The surface that this nanobody covered on the MI domain of rat programmed cell death protein 4 was mostly helical. It combined nonpolar leucine, proline and isoleucine side chains with several charged residues and stretches of accessible backbone.

Target sequence: AFEKTLTPIIQEYFEHGDTNEVAEMLRDLNLGEMKSGVPVLAVSLALEGKASHREMTSKLLSDLCGTVMSTNDVEKSFDKLLKDLPELALDTPRAPQLVGQFIARAVGDGILCNTYIDSYKG

Starting nanobody sequence: QVQLVESGGGLVQPGGSLRLSCVASGFTFSTYSVILMGWFRQAPGKEREGLSLIRIGGNGRTSYSDSVKGRFTISRDNAKNTVYLQMNSLKPEDTAVYYCVAYFIFPPFSADYWGQGTQVTVSS

A model of the two together, with the target as the first chain:
């Protein structure tokens, strides 16, 4: 399914760092509404990996946004990650901190507006 | 200052039940839409193990580790600023110090807070 198709692509990216290759593969898959699943999967895989994989994931999101993905796709991705935190944090106790850092980085990179975080403070 | 205080631990026979409470102070459960709370435990000589988490605010989504699913139930009482862990069908391998945790994802409290722990001992 979706995860089985995309996991090798993300793992290959972690080995070689070629964001253009990822973008080409994603275009070929024609994901439509499933585009927001790509950052969810990339972040989830990076939570299990090295700090270098987490930096590569932030770079990937920055390079994909505006070419293959919209800001709205990325927002949906982070909404999903925040929703899934109860599951993520059981396996990866630092997941809440790390997801928060991914979001802060996306704001710093200009992918997300500063107001995205405000929507969760109530 | 965020503080978490656990209670309800003690000595219990195998097959018995305990209810742990975690009273939070320094914030109100209704203030933020993304606060994650729950329970970890640590037995002697083992790594700390996540047991159950609940999202405070938002949709109230819960999670359980496979080791406790079906036996433990997490719940909350917003009026009392308290999270509970109902532990049924206790086994000797459940013996551990049980910790309450609260995660704040975004400012001003973007950090995790832990209680002091409460001892649960399951023994004949």
């Amino acid at each position: 399914a979706f995860e089985k198709t995309l996991t090798p692509i993300i793992q290959e990216y972690f080995e070689h760092g070629d964001t253009n290759e990822v973008a080409e593969m994603l275009r070929d898959l024609n994901l439509g509404e499933m585009k927001s699943g790509v950052p969810v999967l990339a972040v989830s895989l990076a939570l299990e990996g090295k700090a270098s994989h987490r930096e590569m994931t932030s770079k990937l999101l920055s390079d994909l946004c505006g070419t293959v993905m919209s800001t709205n796709d990325v927002e949906k991705s982070f909404d999903k990650l925040l929703k899934d935190l109860p599951e993520l944090a059981l396996d990866t106790p630092r997941a809440p901190q790390l997801v928060g850092q991914f979001i802060a980085r996306a704001v710093g990179d200009g992918i997300l507006c500063n107001t995205y975080i405000d929507s969760y403070k109530g | 200052q965020v503080q978490l205080v656990e209670s309800g631990g003690g000595l219990v026979q195998p097959g018995g039940s305990l209810r742990l409470s975690c009273v939070a102070s320094g914030f109100t459960f209704s203030t933020y839409s993304v606060i994650l709370m729950g329970w970890f435990r640590q037995a002697p000589g083992k790594e700390r193990e996540g047991l159950s988490l609940i999202r405070i605010g938002g949709n109230g989504r819960t999670s359980y580790s496979d080791s406790v699913k079906g036996r433990f139930t997490i719940s909350r009482d917003n009026a009392k600023n308290t999270v509970y862990l109902q532990m049924n069908s206790l086994k000797p391998e459940d013996t551990a110090v049980y910790y309450c945790v609260a995660y704040f994802i975004f400012p001003p409290f973007s950090a995790d807070y832990w209680g002091q722990g409460t001892q649960v001992t399951v023994s004949s």

All structures and effects on binding were computed predictions, plausible perhaps, but never measured. Residues are numbered sequentially along each chain, without an antibody numbering scheme. A script chose the mutations and applied each set to the best design so far, called the incumbent. Mutations always refer to the binder, and the target's residues are marked as such.

## Design 1: F106T/P107T/F109G/S110G

In the binder's CDR3, F106 lay against target L82, I103, I117 and Y120, P107 grazed target K121, and F109 and S110 had no lasting contact. Replacing all four was expected to enhance affinity, and this design became the incumbent. The new residues made only light contacts, spread from target P96 to A104 and across to I117, while binder S33 gained a hydrogen bond to the target I117 backbone. Smaller, freer residues may have let the loop settle better, but no single mutation could be credited.

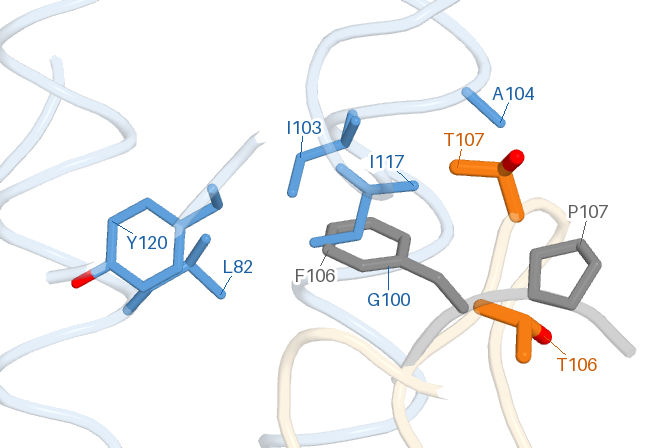
F106T/P107T near target L82, G100, I103 and I117, with old side chains gray, new ones orange and target residues blue. Dashes in these pictures mark polar contacts in a single prediction; some don't hold up in repeat predictions, and the text doesn't count them.

## Design 2: I35G/N59G/R61A/Y103F

I35 in CDR1 had no steady partner. In CDR2, N59 hydrogen-bonded to target G122, and R61 formed salt bridges with target D84 and E87. Y103 in CDR3 met target P96 and hydrogen-bonded to the P93 backbone. Predicted affinity was essentially unchanged, and the incumbent stayed. Those polar links disappeared, but F103 rested against target A89, P93 and P96, and binder R55 bonded to the target L82 backbone, possibly compensating.

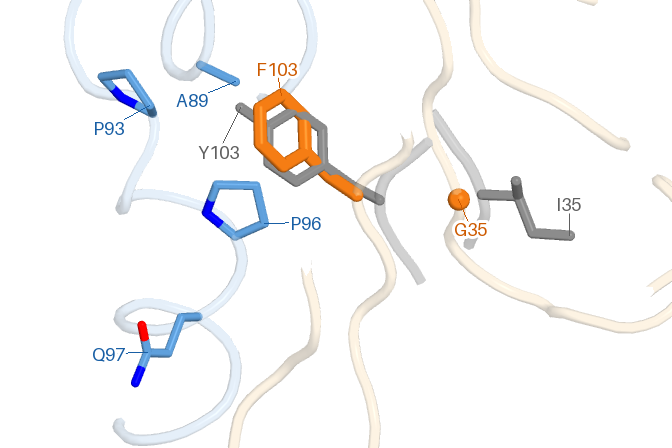
Y103F/I35G with target A89, P93, P96 and Q97.

## Design 3: T107N/G109N

Both CDR3 residues had touched lightly, T107 at target G100, A104 and I117, and G109 at target P96, Q97, G100 and Q101. The paired asparagines were expected to reduce affinity and were discarded. N107 skimmed target A104, N114 and I117, and N109 only target Q101. The amides may have given up water without finding hydrogen bonds in return.

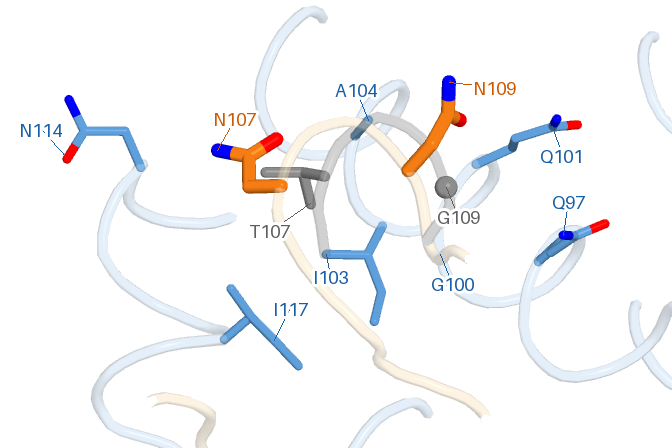
T107N/G109N near target Q101, A104, N114 and I117.

## Design 4: R61G

Besides its two salt bridges, R61 lay along target K83 and P86 and hydrogen-bonded to the K83 backbone. Removing its side chain made little difference to expected affinity, so the incumbent stood. G61 merely brushed target P86, while binder Y103 and D112 picked up target Q97. The arginine's attractions were perhaps offset by desolvation and by the like charge of target K83.

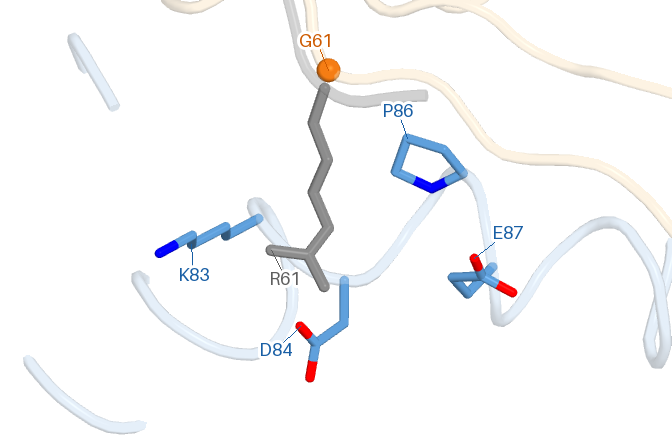
R61G beside target K83, D84, P86 and E87.

## Design 5: N59G/R61A/Y103F/T107S

N59 had engaged target G122, R61 the charged patch around target D84, and Y103 target P93 and P96, while T107 just reached target G100, A104 and I117. This combination was expected to reduce affinity, though with some doubt, and was dropped. F103 retained both prolines, but S107 made no steady contact, and binder S33 lost its bond to target I117. Since the neutral design 2 shared three mutations, the missing threonine methyl was a plausible cause, although the designs also differed at binder position 35.

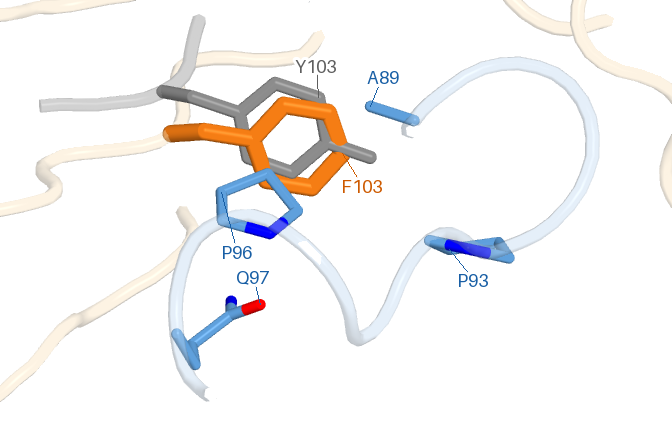
Y103F beside target A89, P93, P96 and Q97.

## Design 6: N59G/Y103V/T106S/P108D

N59 and Y103 had hydrogen-bonded to the target backbone at G122 and P93. In CDR3, T106 grazed target G100, and P108 grazed target G100, Q101 and A104. A large reduction in affinity was expected, and the incumbent remained. V103 kept target P96 but lost the hydrogen bond, G59 and D108 had no steady partners, and binder F40 parted from target P93. Losing the aromatic ring may have loosened this patch, though the new charge or the other mutations could have contributed.

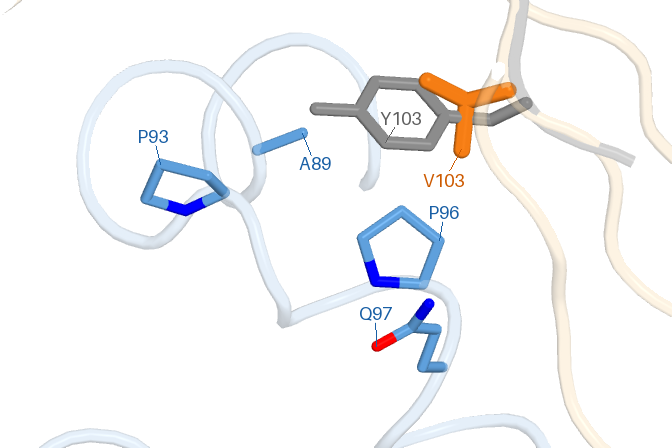
Y103V near target A89, P93, P96 and Q97.

## Design 7: S33V

S33 in CDR1 sat against target D118 and hydrogen-bonded to the backbone of target I117 and D118. Valine was expected to reduce affinity, so serine was retained. V33 made no lasting contact. The likely reason was that this stretch of backbone suited a small polar partner, and a branched hydrocarbon could not replace the hydroxyl.

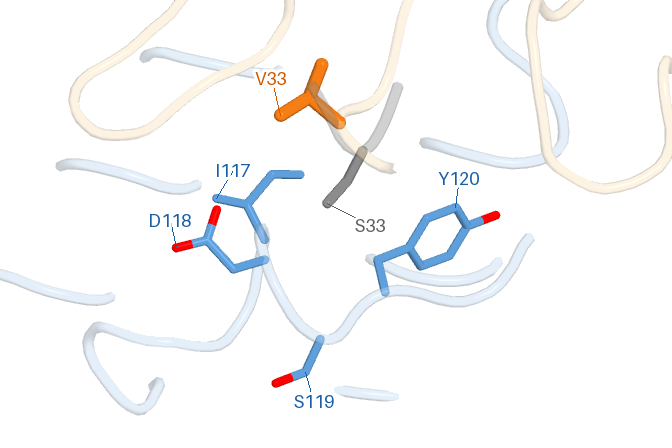
S33V alongside target I117, D118, S119 and Y120.

## Design 8: P108S

P108 in CDR3 had made glancing contact with target G100, Q101 and A104. Serine here was expected to enhance affinity, giving a new incumbent. S108 only brushed target A104, so its contacts did not explain the gain. Release from the proline's backbone constraint may have helped the surrounding loop fit.

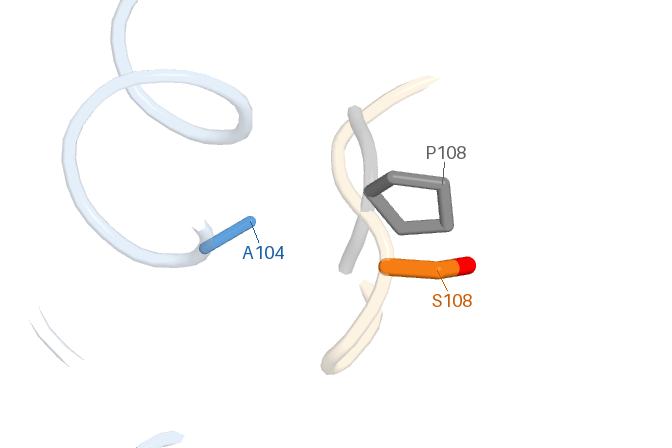
P108S near target A104.

## Design 9: L36W/R55A

L36 in CDR1 rested on target L85 and P86, while R55 in CDR2 skirted target Y120 and G122. Together the mutations were expected to reduce affinity, and the pair was not adopted. W36 lay against target P86 alone, A55 had no steady contact, and binder S33 lost its hold on target D118. Either the added bulk or the shortened side chain could have disturbed the fit.

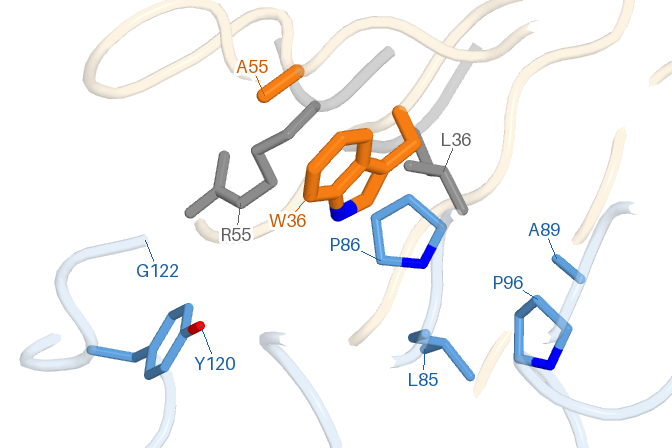
L36W/R55A with target L85, P86, Y120 and G122.

## Design 10: R61Y/T107M

R61 had bridged to target D84 and E87, and T107 now sat firmly against target I117. With both replaced, expected affinity fell, and the incumbent held. Y61 met target P86 and hydrogen-bonded to E87, while M107 reached target V107, N114 and I117. Binder V34, however, lost target I117, and binder S63 lost target L90. The new contacts may have come at their neighbours' expense.

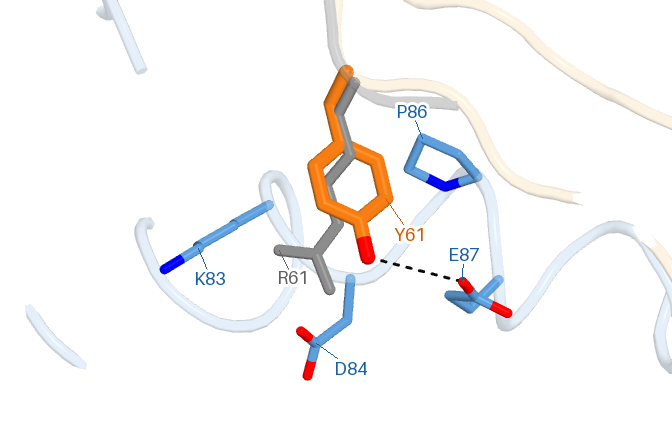
R61Y beside target K83, D84, P86 and E87.

## Design 11: G109F/G110S

These mutations restored two starting CDR3 residues where the glycines had lightly touched target Q97, G100, Q101 and A104. No appreciable change in affinity was expected, and the glycines stayed. F109 found no steady partner, whereas S110 leaned on target Q97. This hinted that the gain in design 1 owed more to binder positions 106 and 107, although the loop had since changed.

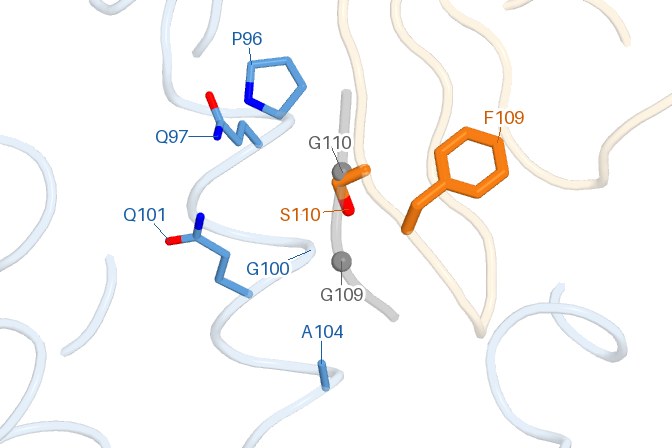
G109F/G110S near target Q97, G100, Q101 and A104.

## Design 12: R55M

R55 had only marginal contact with target Y120 and G122. Methionine left predicted affinity about level and was not carried forward. M55 settled against target P86 and binder V34 reached target L82, but binder R61 lost its salt bridge to target D84. The positive charge at binder position 55 seemed dispensable when a long side chain remained.

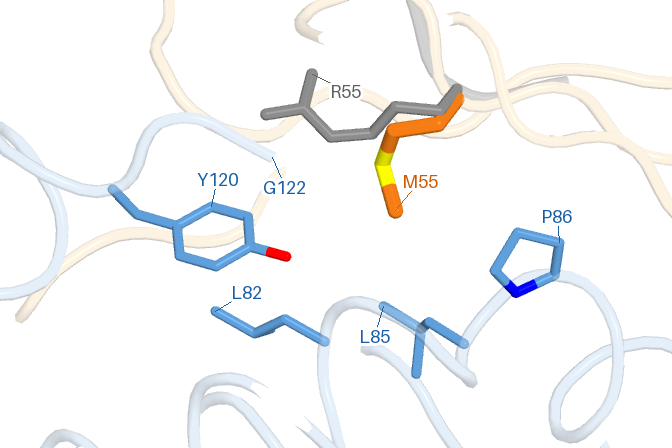
R55M with target L82, P86, Y120 and G122.

## Design 13: L36W

L36, which lay on target L85 and P86, was now mutated alone. Affinity was expected to stay about the same, leaving the incumbent in place. W36 covered target L82 as well, and binder G50 gained a backbone hydrogen bond with target L90, but binder S33 lost target D118. Gains and losses apparently balanced. The comparison implicated R55A in the decline of design 9, at least alongside tryptophan.

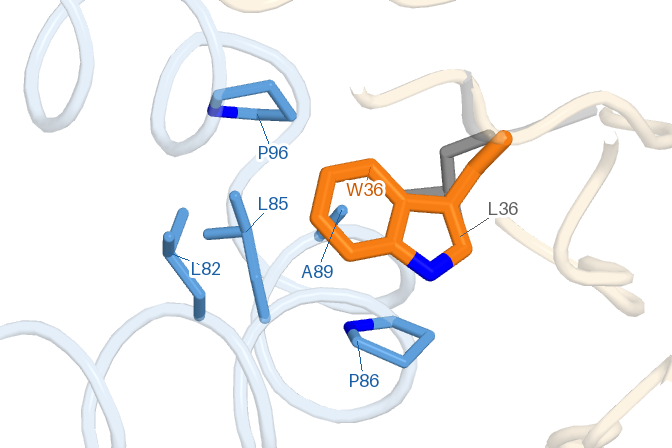
L36W beside target L82, L85 and P86.

## Design 14: N59G/I105L

N59 had hydrogen-bonded to target G122, and I105 in CDR3 lay against target P96 and I117. The pair was expected neither to enhance nor to reduce affinity noticeably, and was set aside. L105 added target L85 and G100, while G59 barely reached target G122 and binder R61 lost its bridge to target E87. Wider nonpolar contact may have offset the looser CDR2.

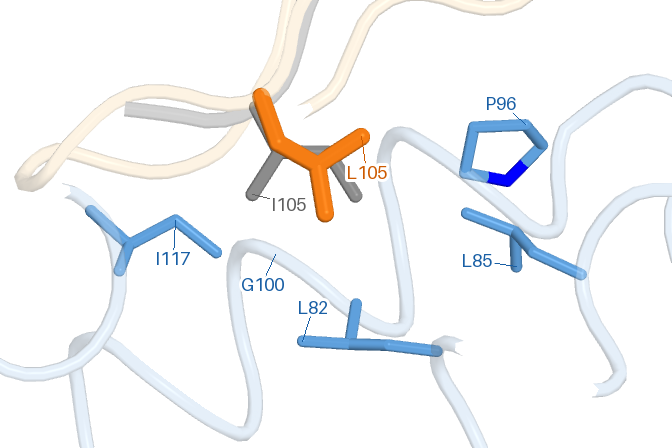
I105L among target L85, P96, G100 and I117.

## Design 15: L36W/M37V

L36 had contacted target L85 and P86, whereas its CDR1 neighbour M37 had no steady contact with the target. The double mutation was expected to enhance affinity slightly, and this design became the incumbent. W36 again spanned target L82, L85 and P86, binder G50 bonded to target L90, and binder T107 gained target V107. Only M37V separated this design from design 13. Because V37 also stayed off the target, it presumably acted indirectly, perhaps through the nanobody's internal packing.

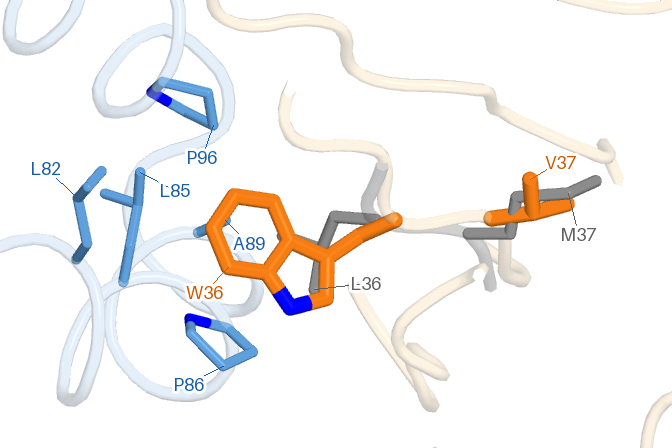
L36W/M37V with target L82, L85, P86 and A89.

## Design 16: R61A

In the new incumbent, R61 had no salt bridges but still lay along target K83 and bonded to its backbone. Expected affinity hardly moved with alanine, so arginine remained. A61 had no steady contact, and binder T31 gained a backbone hydrogen bond with target D118. As in design 4, the arginine appeared to contribute little overall.

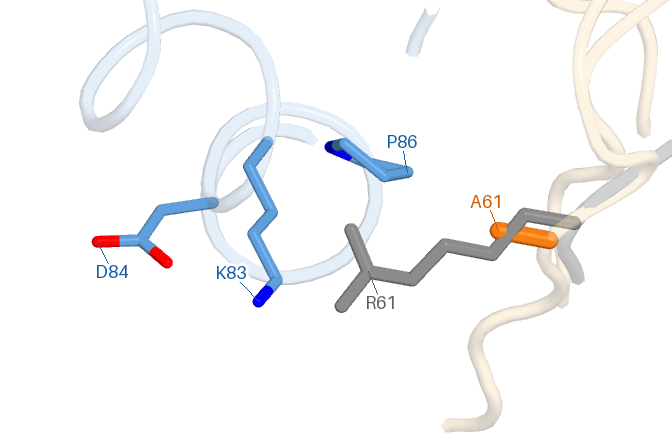
R61A near target K83, D84 and P86.

## Design 17: W36L/Y103R/T106G/T107R

W36 had covered target L82, L85 and P86, and Y103 had engaged target A89, P93 and P96. T106 grazed target G100, I103 and I117, and T107 pressed against target V107 and I117. These mutations were expected to reduce affinity greatly and were rejected. No reliable binding pose emerged, so new contacts could not be assigned. Two long, charged arginines probably suited these nonpolar patches poorly, though their effects were not isolated.

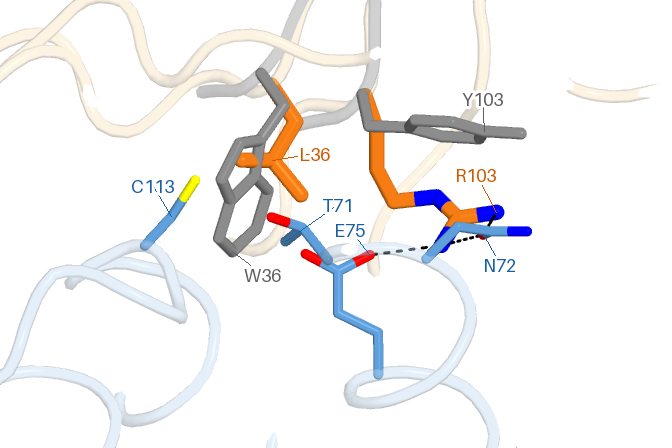
W36L/Y103R, with the old binder laid onto the new pose near target T71, N72, E75 and C113.

## Design 18: Y32K/W36L/R55V/G109K

W36 had lain on target L82, L85 and P86. The others touched lightly: Y32 in CDR1 at target I117 and D118, R55 at target Y120 to G122, and G109 at target G100, Q101 and A104. Reduced affinity was expected, and the incumbent stood. K32 formed a salt bridge with target D118, but L36 did not reach target L82, V55 and K109 made only faint contacts, and binder T107 lost target V107. One new ion pair apparently could not repay the lost packing.

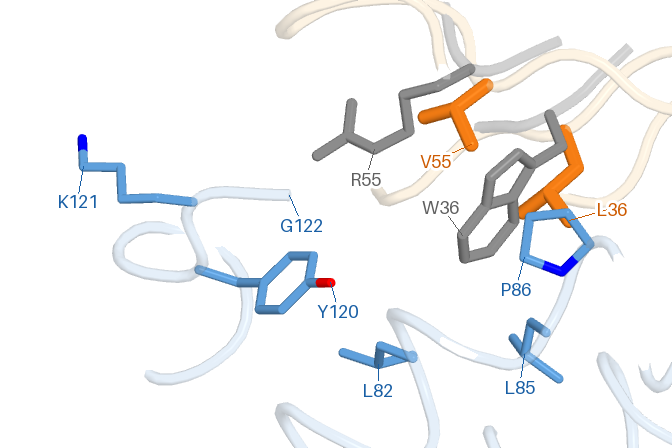
W36L/R55V with target L82, L85, P86 and Y120.

## The resulting nanobody

The best overall was design 15, which carried L36W/M37V/F106T/P107T/P108S/F109G/S110G. Together these mutations were expected to enhance affinity greatly over the starting nanobody.

Final sequence: QVQLVESGGGLVQPGGSLRLSCVASGFTFSTYSVIWVGWFRQAPGKEREGLSLIRIGGNGRTSYSDSVKGRFTISRDNAKNTVYLQMNSLKPEDTAVYYCVAYFITTSGGADYWGQGTQVTVSS

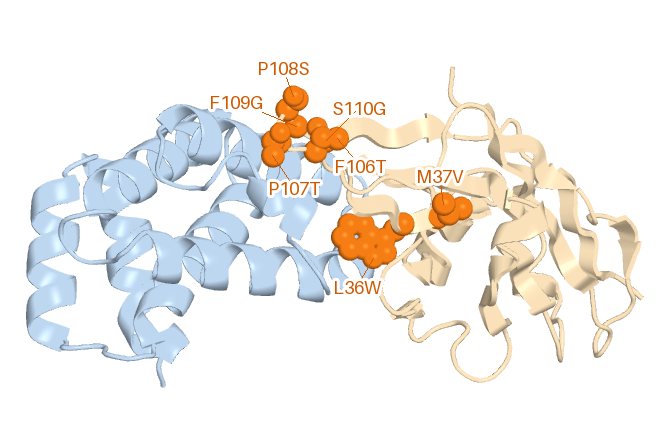
The final complex, with the target pale blue, the binder pale orange and side chains that differ from the start as orange spheres.

## What the predictions favored

The predictions favored nonpolar cover across target L82 to P96. Binder W36 and L53 met the patch around target P86, while binder F40, Y103 and I105 covered target P93 and P96. In the binder, position 36 accepted leucine or tryptophan, with a slight advantage for tryptophan paired with V37. Position 103 appeared to prefer an aromatic ring, and position 105 tolerated either isoleucine or leucine. Binder G50, S63 and Y103 added hydrogen bonds to the target backbone.

Around target I117, the favored binder residues were a small polar serine at 33, a nonpolar valine at 34 and a compact threonine at 107. CDR3 fared best with threonine at 106 and serine in place of proline at 108. Binder position 55 seemed to need length more than charge, whereas the arginine at 61 was expendable.

The predictions disfavored valine at binder position 33, along with combinations that shortened residue 55, put valine at 103, or brought charges or asparagines into the contacting part of CDR3. An extra salt bridge or a longer side chain brought no predicted gain when neighbouring contacts were lost with it.